# Side-chain swaps in an antibody Fv against ribosomal protein bL27

The target was the bacterial large ribosomal subunit protein bL27: MAHKKAGGSGHNGRDSNPKYRGVKVADGQEVLPGGVIIRQCGTHFHPGEGTDIGRDYTIFAITQGVVKFQRVGKTGKRVVVLPKAN

The starting Fv, with its heavy and light chains each numbered sequentially: VH: QVQLVESGGGVVRPGRSLRLSCAASGFTLSGGLMNWVRQAPGKGLEWVAYIILIRSPTYYRDSVKGRFTISRDDSKNTLYLQMNSLRTEDTAVYYCARSLGIYYGGLGGYTAMDVWGLGTTVTVSS VL: DIVMTQSPLSLSVTPGEPASISCRSSQSLLFSYGLQLLDWYLQKPGHSPQLLIYLASNRASGVPDRFSGSGSGTEYTLKISRVEAEDVGVYYCMQARQLPYTFGQGTKLEIK

Modelled complex:
Amino acid sequence: MAHKKAGGSGHNGRDSNPKYRGVKVADGQEVLPGGVIIRQCGTHFHPGEGTDIGRDYTIFAITQGVVKFQRVGKTGKRVVVLPKAN
Amino acid sequence: QVQLVESGGGVVRPGRSLRLSCAASGFTLSGGLMNWVRQAPGKGLEWVAYIILIRSPTYYRDSVKGRFTISRDDSKNTLYLQMNSLRTEDTAVYYCARSLGIYYGGLGGYTAMDVWGLGTTVTVSS
Amino acid sequence: DIVMTQSPLSLSVTPGEPASISCRSSQSLLFSYGLQLLDWYLQKPGHSPQLLIYLASNRASGVPDRFSGSGSGTEYTLKISRVEAEDVGVYYCMQARQLPYTFGQGTKLEIK
Repeated sequence: MAHKKAGGSGHNGRDSNPKYRGVKVADGQEVLPGGVIIRQCGTHFHPGEGTDIGRDYTIFAITQGVVKFQRVGKTGKRVVVLPKAN
Repeated sequence: QVQLVESGGGVVRPGRSLRLSCAASGFTLSGGLMNWVRQAPGKGLEWVAYIILIRSPTYYRDSVKGRFTISRDDSKNTLYLQMNSLRTEDTAVYYCARSLGIYYGGLGGYTAMDVWGLGTTVTVSS
Repeated sequence: DIVMTQSPLSLSVTPGEPASISCRSSQSLLFSYGLQLLDWYLQKPGHSPQLLIYLASNRASGVPDRFSGSGSGTEYTLKISRVEAEDVGVYYCMQARQLPYTFGQGTKLEIK
């Protein structure tokens, strides 16, 4: 009972965003083909152009380019890899 | 020890089909990135396509897209290139090649082709 | 497509002397993380291509240290400090910056 006085998950502050702990590439950064972009525990992010998703929900690049994180609809999230503009 | 051997080349008429094989030994075609590269007689190298062996997404150069298809048979540790609607400009020695895995900035990826097969000759002529 | 232009297209070198091959790209091959997405291959007569240099300056496994690569952006150079008879063949640069991957037209190296 005393643990709940600190509010919510007192001992779990370090895992407040467990679905995002494996994001490996920032928005706007570049990747090579086969490069891991996101490790996740379910399909929190969906694959888009230039990406694919593995059996373990890992999203990886199909092509080289710039990573973009996109919102889709009300609550959806998608990641794409686009060619870098000159 | 690591080795790639292509086969299935031959002489065919335009509009026909041919299937090339790329047998791997010394490693398993379970992960990584595999390429097809061709070389017309007396000419330089031309990259054709690749496949990423996790889920098998593919990418093809425009001149072969829709005509060529990469597939694989894991039980035979073999990659295939199905070539349909062949044209005389498809005449070449065809190589399969494994991309090198590299790490950069804490990330992984594939570039450069560090293992090449022996090549198989495709001739498309009337 | 990125056009890769090699020069010279042919060179003859006396054994033991240096050789230098240039490769120019129509667009920058600079990638993030300090990488240059340019590779060098050698195709010896009657053989498959073999990787010499990857990411502009890294020697592939088993490549002698007399081979070195350098360059940045759109200009790259392969150097052989002392040419040996086994170095005969056609040298290709290849860019991996943008699909489709493209090769230079090749540089034939011969022994005088």

All structures and binding effects described here were computed rather than measured, so however plausible, they remain predictions.

## 1. Heavy G108S

Adding heavy G108S to the binder was predicted to make binding tighter. The glycine, in CDR-H3, had only grazed target G34, G35 and V36, whereas serine made a hydrogen bond to the backbone of V36. Nearby contacts rearranged: heavy L107 moved from target V25 to L32, heavy Y104 let go of L32, and heavy I52 reached target G34. Replacing a flexible glycine may have helped the loop settle against the target's main chain. This mutant became the parent.

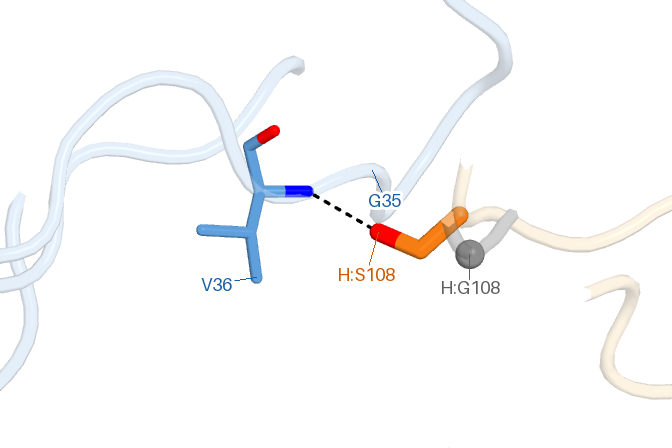
Heavy G108S beside target G35 and V36, with the old side chain in gray, the new one in orange and target residues in blue. Only one of the repeated predictions is pictured each time, with dashes for its possible hydrogen bonds; the discussion ignores those that don't recur across predictions.

## 2. Light R97L

Light R97L was modeled next, and it appeared to leave binding about the same. In CDR-L3, the arginine had formed a salt bridge with target E30 and a hydrogen bond from its backbone to target Q64, but it also lay near the positive charge of target K84. Leucine only brushed Q64, and light A96 lost its own bond to that residue. Relief from repulsion may have offset the lost attractions. The parent was kept.

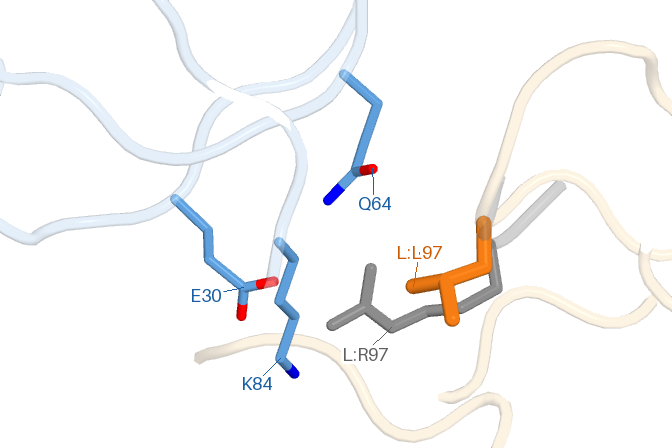
Light R97L with target E30, Q64 and K84.

## 3. Heavy R55K

Predicted affinity after heavy R55K was reduced. This CDR-H2 arginine had lain against target D52, I53 and F60, forming a salt bridge with D52 and a hydrogen bond to the I53 backbone. Lysine kept the hydrogen bond but not the salt bridge. Heavy I52 and P57 also came away from target F60, and heavy Y50 lost its bond to target I62. Charge alone was apparently insufficient, probably because arginine's broad guanidinium group can serve neighboring partners at once. Arginine stayed.

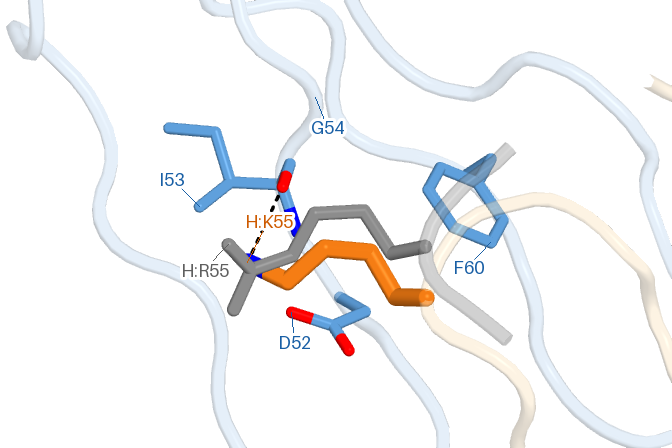
Heavy R55K with target D52, I53, G54 and F60.

## 4. Heavy Y110L

With heavy Y110L, binding was predicted to be much weaker. The CDR-H3 tyrosine had rested on target G34 while its main chain hydrogen-bonded to that of target P33. The mutant could not be placed reliably on the target, so its contacts were unknown. Glycine leaves the backbone exposed, and a flat ring may cover such a surface better than a branched leucine. The swap was dropped.

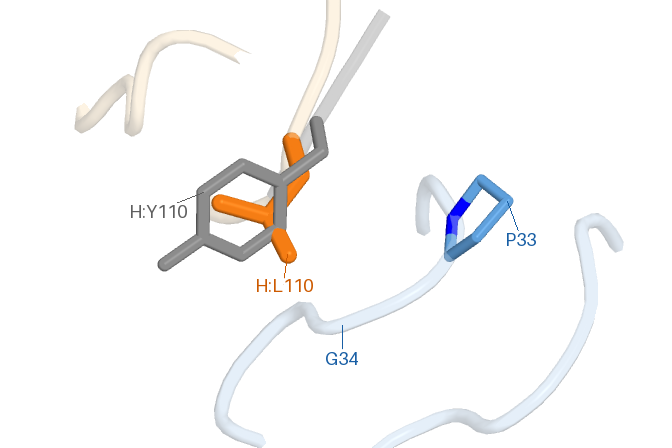
Heavy Y110L with target P33 and G34.

## 5. Light L37Y

When light L37Y was modeled, it appeared to impair binding severely. The CDR-L1 leucine had touched target L32. Tyrosine kept that contact and also reached target Q64, while light L99 lost its contact with target T63. These small changes did not explain so large a loss, although the bigger ring may have crowded the site. The parent was unchanged.

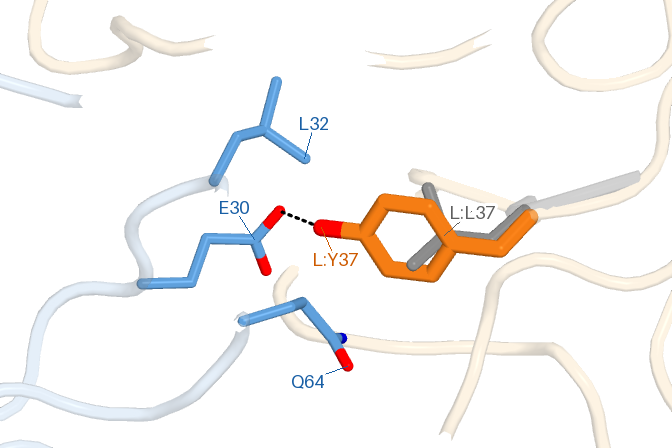
Light L37Y with target E30, L32 and Q64, with the parent laid onto the mutant's pose.

## 6. Heavy Y110P

Computed affinity after heavy Y110P fell sharply. As with leucine, no dependable bound structure emerged. Proline lacks both an amide hydrogen and an aromatic ring, and it restricts the backbone, so it plausibly disturbed the main-chain bond to target P33 as well as the cover over G34. Since leucine has an ordinary backbone and also fared badly, the tyrosine side chain itself probably mattered, and it was retained.

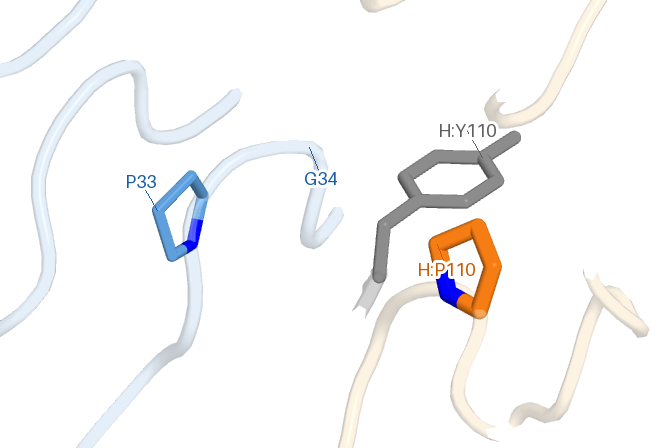
Heavy Y110P with target P33 and G34.

## 7. Light Y33A

Introducing light Y33A was predicted to weaken binding greatly. This CDR-L1 tyrosine had only skimmed target Q29 and E30, and alanine made no lasting contact. Other losses appeared across the interface, where heavy Y50, I52 and P57 gave up contacts with target I62, G34 and F60, respectively. The ring's own contacts did not account for the result, but it may have supported the loops or the orientation of the Fv. Tyrosine stayed.

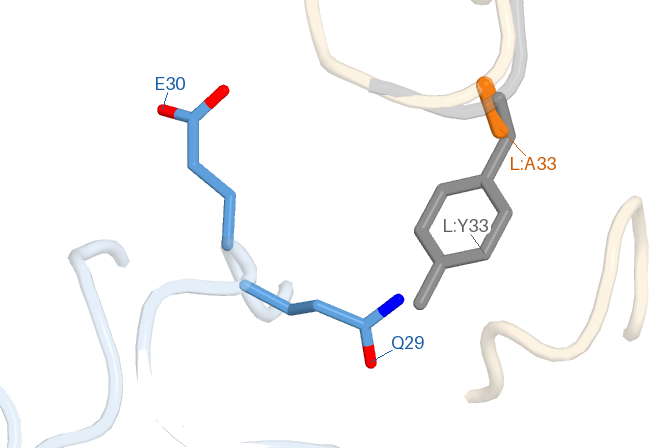
Light Y33A with target Q29 and E30.

## 8. Heavy L107I

The swap modeled here was heavy L107I, and it appeared to impair binding. Both isomers contacted target L32 from CDR-H3, but in the mutant heavy I52 no longer met target G34, and heavy R55 no longer lay against target I53. Isoleucine branches closer to the backbone than leucine does, which may have nudged the loop and loosened the fit elsewhere. The parent kept its leucine.

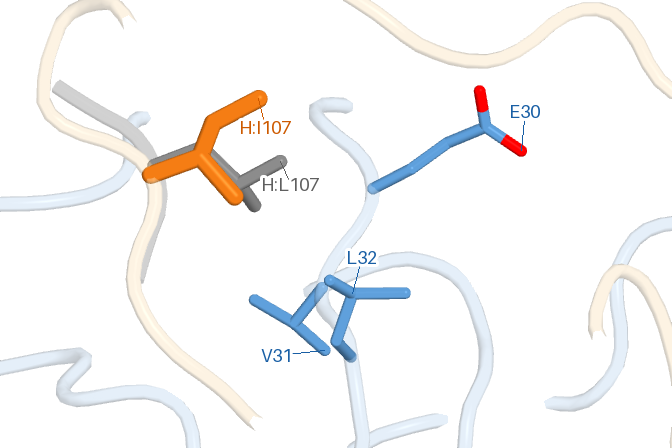
Heavy L107I with target E30, V31 and L32.

## 9. Heavy S108I

Predicted affinity after heavy S108I was essentially unchanged. Serine's bond to target V36 gave way to a main-chain hydrogen bond between the isoleucine and target L32. Heavy L107 left L32 to lie against V36 and bond to its backbone, while heavy T111 met L32. Heavy I52 and P57 lost contact with target G34 and F60, respectively. The loop seemed to have found an equally good grip on the target's backbone, suggesting that the hydroxyl was not essential. Serine remained in the parent.

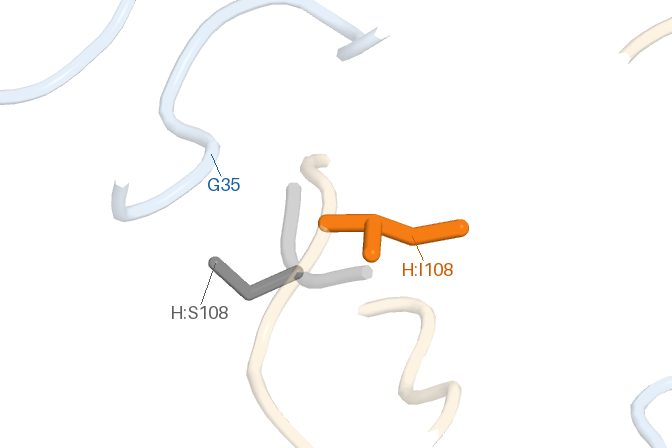
Heavy S108I near target G35, with the parent laid onto the mutant's pose.

## 10. Heavy T111I

Adding heavy T111I was predicted to tighten binding. In the parent, this CDR-H3 threonine had no persistent contact with the target, whereas isoleucine settled against target L32. Light Y33 gained a hydrogen bond to the backbone of target E30, although heavy L33 came off target P33. Isoleucine keeps threonine's branching but is larger and nonpolar, which likely suited the target leucine. This mutant, carrying heavy G108S as well, became the parent.

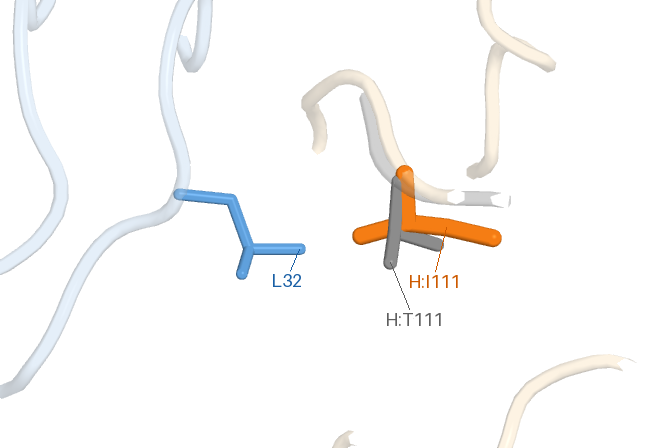
Heavy T111I with target L32.

## 11. Heavy G109D

Modeling heavy G109D suggested that it badly impaired binding. The CDR-H3 glycine had made only glancing contact along target L32, P33, G34 and G35, and the aspartate mutant yielded no trustworthy placement. That stretch offers no positive side chain to compensate a buried carboxylate, and there may have been little room for any side chain. The loop may also have needed glycine's backbone freedom. Glycine was kept.

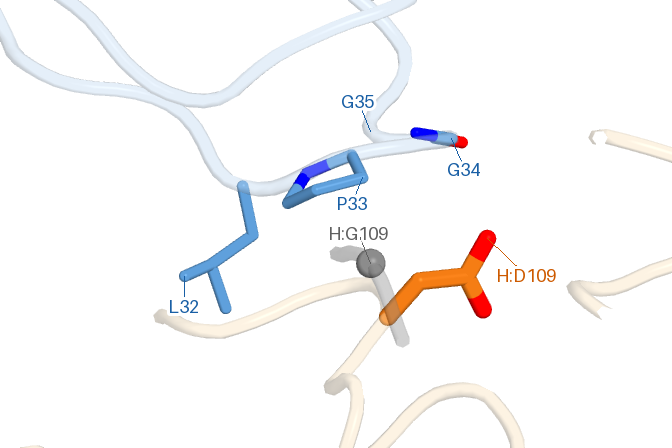
Heavy G109D, laid onto the parent's pose, with target L32, P33, G34 and G35.

## 12. Heavy I111G

Computed affinity after heavy I111G was greatly reduced. Removing the side chain ended its contact with target L32, and light Y33 lost its bond to the backbone of target E30. These were the same interactions that had arrived with isoleucine, supporting the inference that nonpolar bulk was useful here. Glycine may also have loosened the loop. Isoleucine stayed.

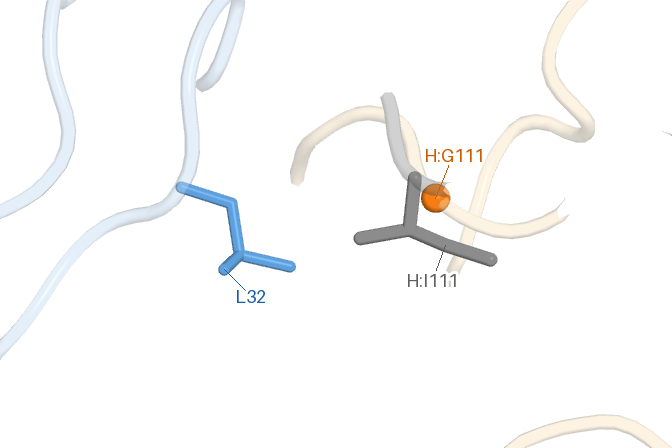
Heavy I111G with target L32.

## 13. Light F31R

Putting light F31R into the binder was predicted to make binding far weaker. The CDR-L1 phenylalanine had spanned target E30, V31 and L32. Arginine still met E30 and V31, adding a salt bridge to E30 and hydrogen bonds to the backbones of target V31 and G65, but it lost L32. Light Y33 also lost its bond to E30, while light R97 no longer sat near target K84. The new polar interactions apparently could not repay the loss of aromatic packing and the cost of stripping water from a charge. The parent was retained.

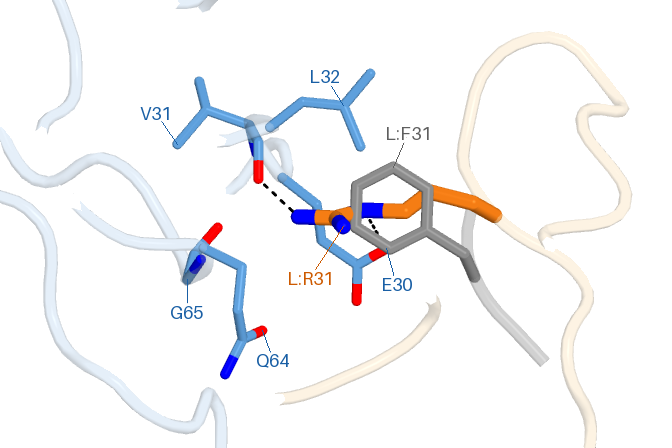
Light F31R with target E30, V31, L32, Q64 and G65.

## 14. Heavy Y50F

Heavy Y50F, as modeled, appeared to impair binding. Either ring at this CDR-H2 position sat against target P33, but only tyrosine could hydrogen-bond to the backbone of target I62. Heavy L33 regained P33, while heavy Y59 lost target T63 and light L37 lost target L32. Because the swap removed only a hydroxyl, the missing bond was the likeliest cause. Tyrosine was kept.

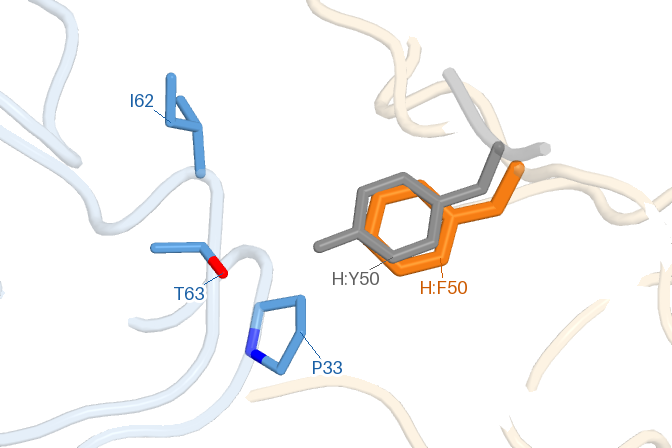
Heavy Y50F with target P33, I62 and T63.

## 15. Light L99Y

Predicted affinity after light L99Y was improved. In the parent, this CDR-L3 leucine had contacted only target T63. Tyrosine covered T63 and Q64 and hydrogen-bonded to the Q64 backbone. Light F31, light S32 and heavy L33 gained packing against target Q64, E30 and P33, respectively, although light L37 lost target L32. A longer side chain with a polar tip probably suited this polar loop better. The mutant became the parent, keeping both earlier heavy-chain swaps.

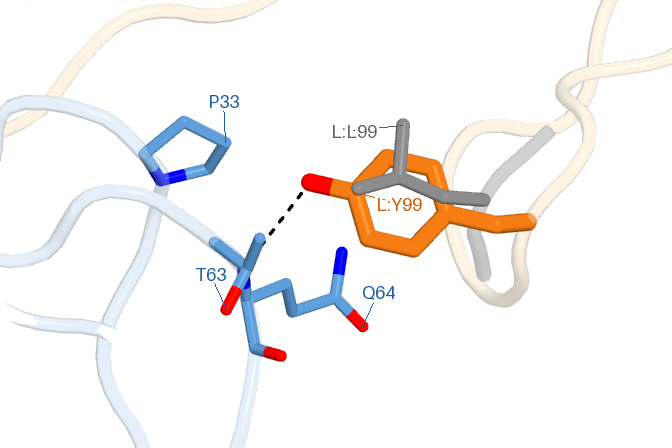
Light L99Y with target P33, T63 and Q64.

## 16. Light S32K

Adding light S32K was predicted to weaken binding sharply. The CDR-L1 serine had nestled against target E30, hydrogen-bonding to it through both backbone and hydroxyl. Lysine still touched E30 but bonded only to its backbone, and no salt bridge formed despite the opposite charges. Light Y33 lost its bond to E30 and heavy L33 left target P33, though light L37 regained target L32. The close fit of a small polar residue seemed to matter more than charge, and serine stayed.

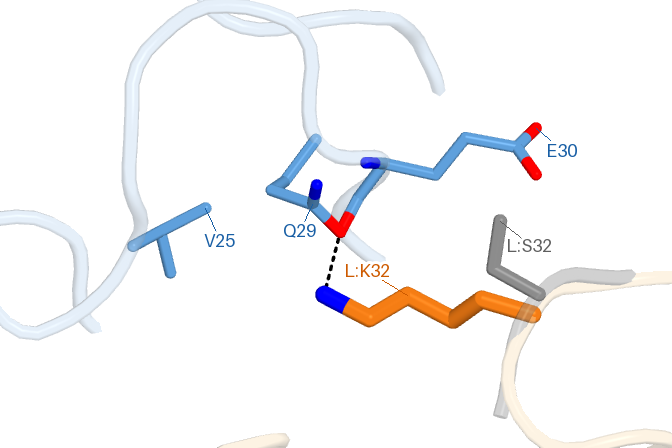
Light S32K with target V25, Q29 and E30.

## 17. Heavy G106L

The modeled swap was heavy G106L, and it appeared to impair binding greatly. The CDR-H3 glycine had made only faint contact with target K24. Leucine reached target V25, and the binder shifted on the target. Heavy Y50 lost its hold on target P33 and I62, and heavy L33 also left P33. New contacts joined heavy I52 to target G34, heavy Y59 to target I62 and light Y33 to target Q29, but apparently did not compensate. The added bulk may have levered the Fv out of position. The parent was kept.

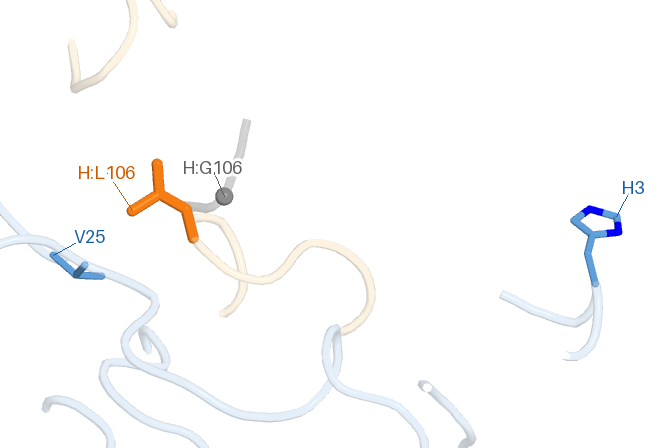
Heavy G106L with target residues H3 and V25.

## The best design and what the target favored

The best design of the series combined heavy G108S, heavy T111I and light L99Y. It was predicted to bind far better than the start, and its interface was modeled with confidence.

Its sequence was: VH: QVQLVESGGGVVRPGRSLRLSCAASGFTLSGGLMNWVRQAPGKGLEWVAYIILIRSPTYYRDSVKGRFTISRDDSKNTLYLQMNSLRTEDTAVYYCARSLGIYYGGLSGYIAMDVWGLGTTVTVSS VL: DIVMTQSPLSLSVTPGEPASISCRSSQSLLFSYGLQLLDWYLQKPGHSPQLLIYLASNRASGVPDRFSGSGSGTEYTLKISRVEAEDVGVYYCMQARQYPYTFGQGTKLEIK

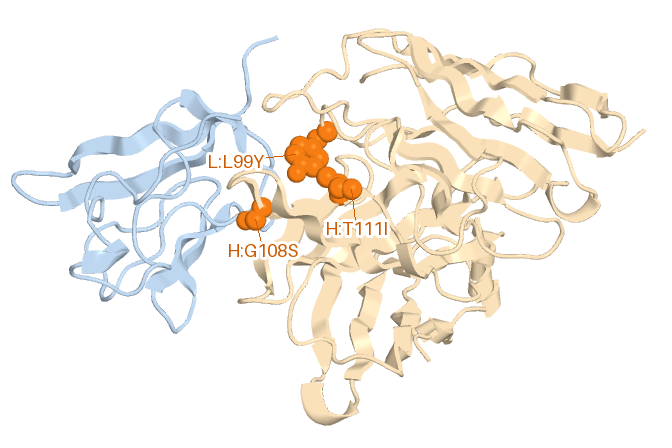
The whole final complex, with the target in pale blue, the binder in pale orange and the side chains of heavy S108, heavy I111 and light Y99 as orange spheres.

The predictions favored nonpolar cover for target L32, supplied by heavy I102, L107 and I111 together with light F31. Beside it, they favored the rings of heavy Y50 on target P33 and heavy Y110 on target G34. They also favored hydrogen bonds to the target's backbone: heavy Y50 to I62, light Y99 to Q64 and heavy S108 to V36, although isoleucine served about as well at heavy 108 through different contacts. Among the acidic sites, target D52 was better met by arginine than lysine at heavy 55, and target E30 by a small serine at light 32, while the salt bridge from light R97 appeared dispensable.

The predictions disfavored new charges at light 31, light 32 and heavy 109, added bulk at heavy 106 and light 37, and the trimming of light Y33 or heavy I111. Even the conservative swaps heavy R55K, L107I and Y50F carried a predicted cost. Faint contact with the target did not make a position safe to change, as light Y33 and heavy G106 and G109 were all better left alone than swapped as they were here.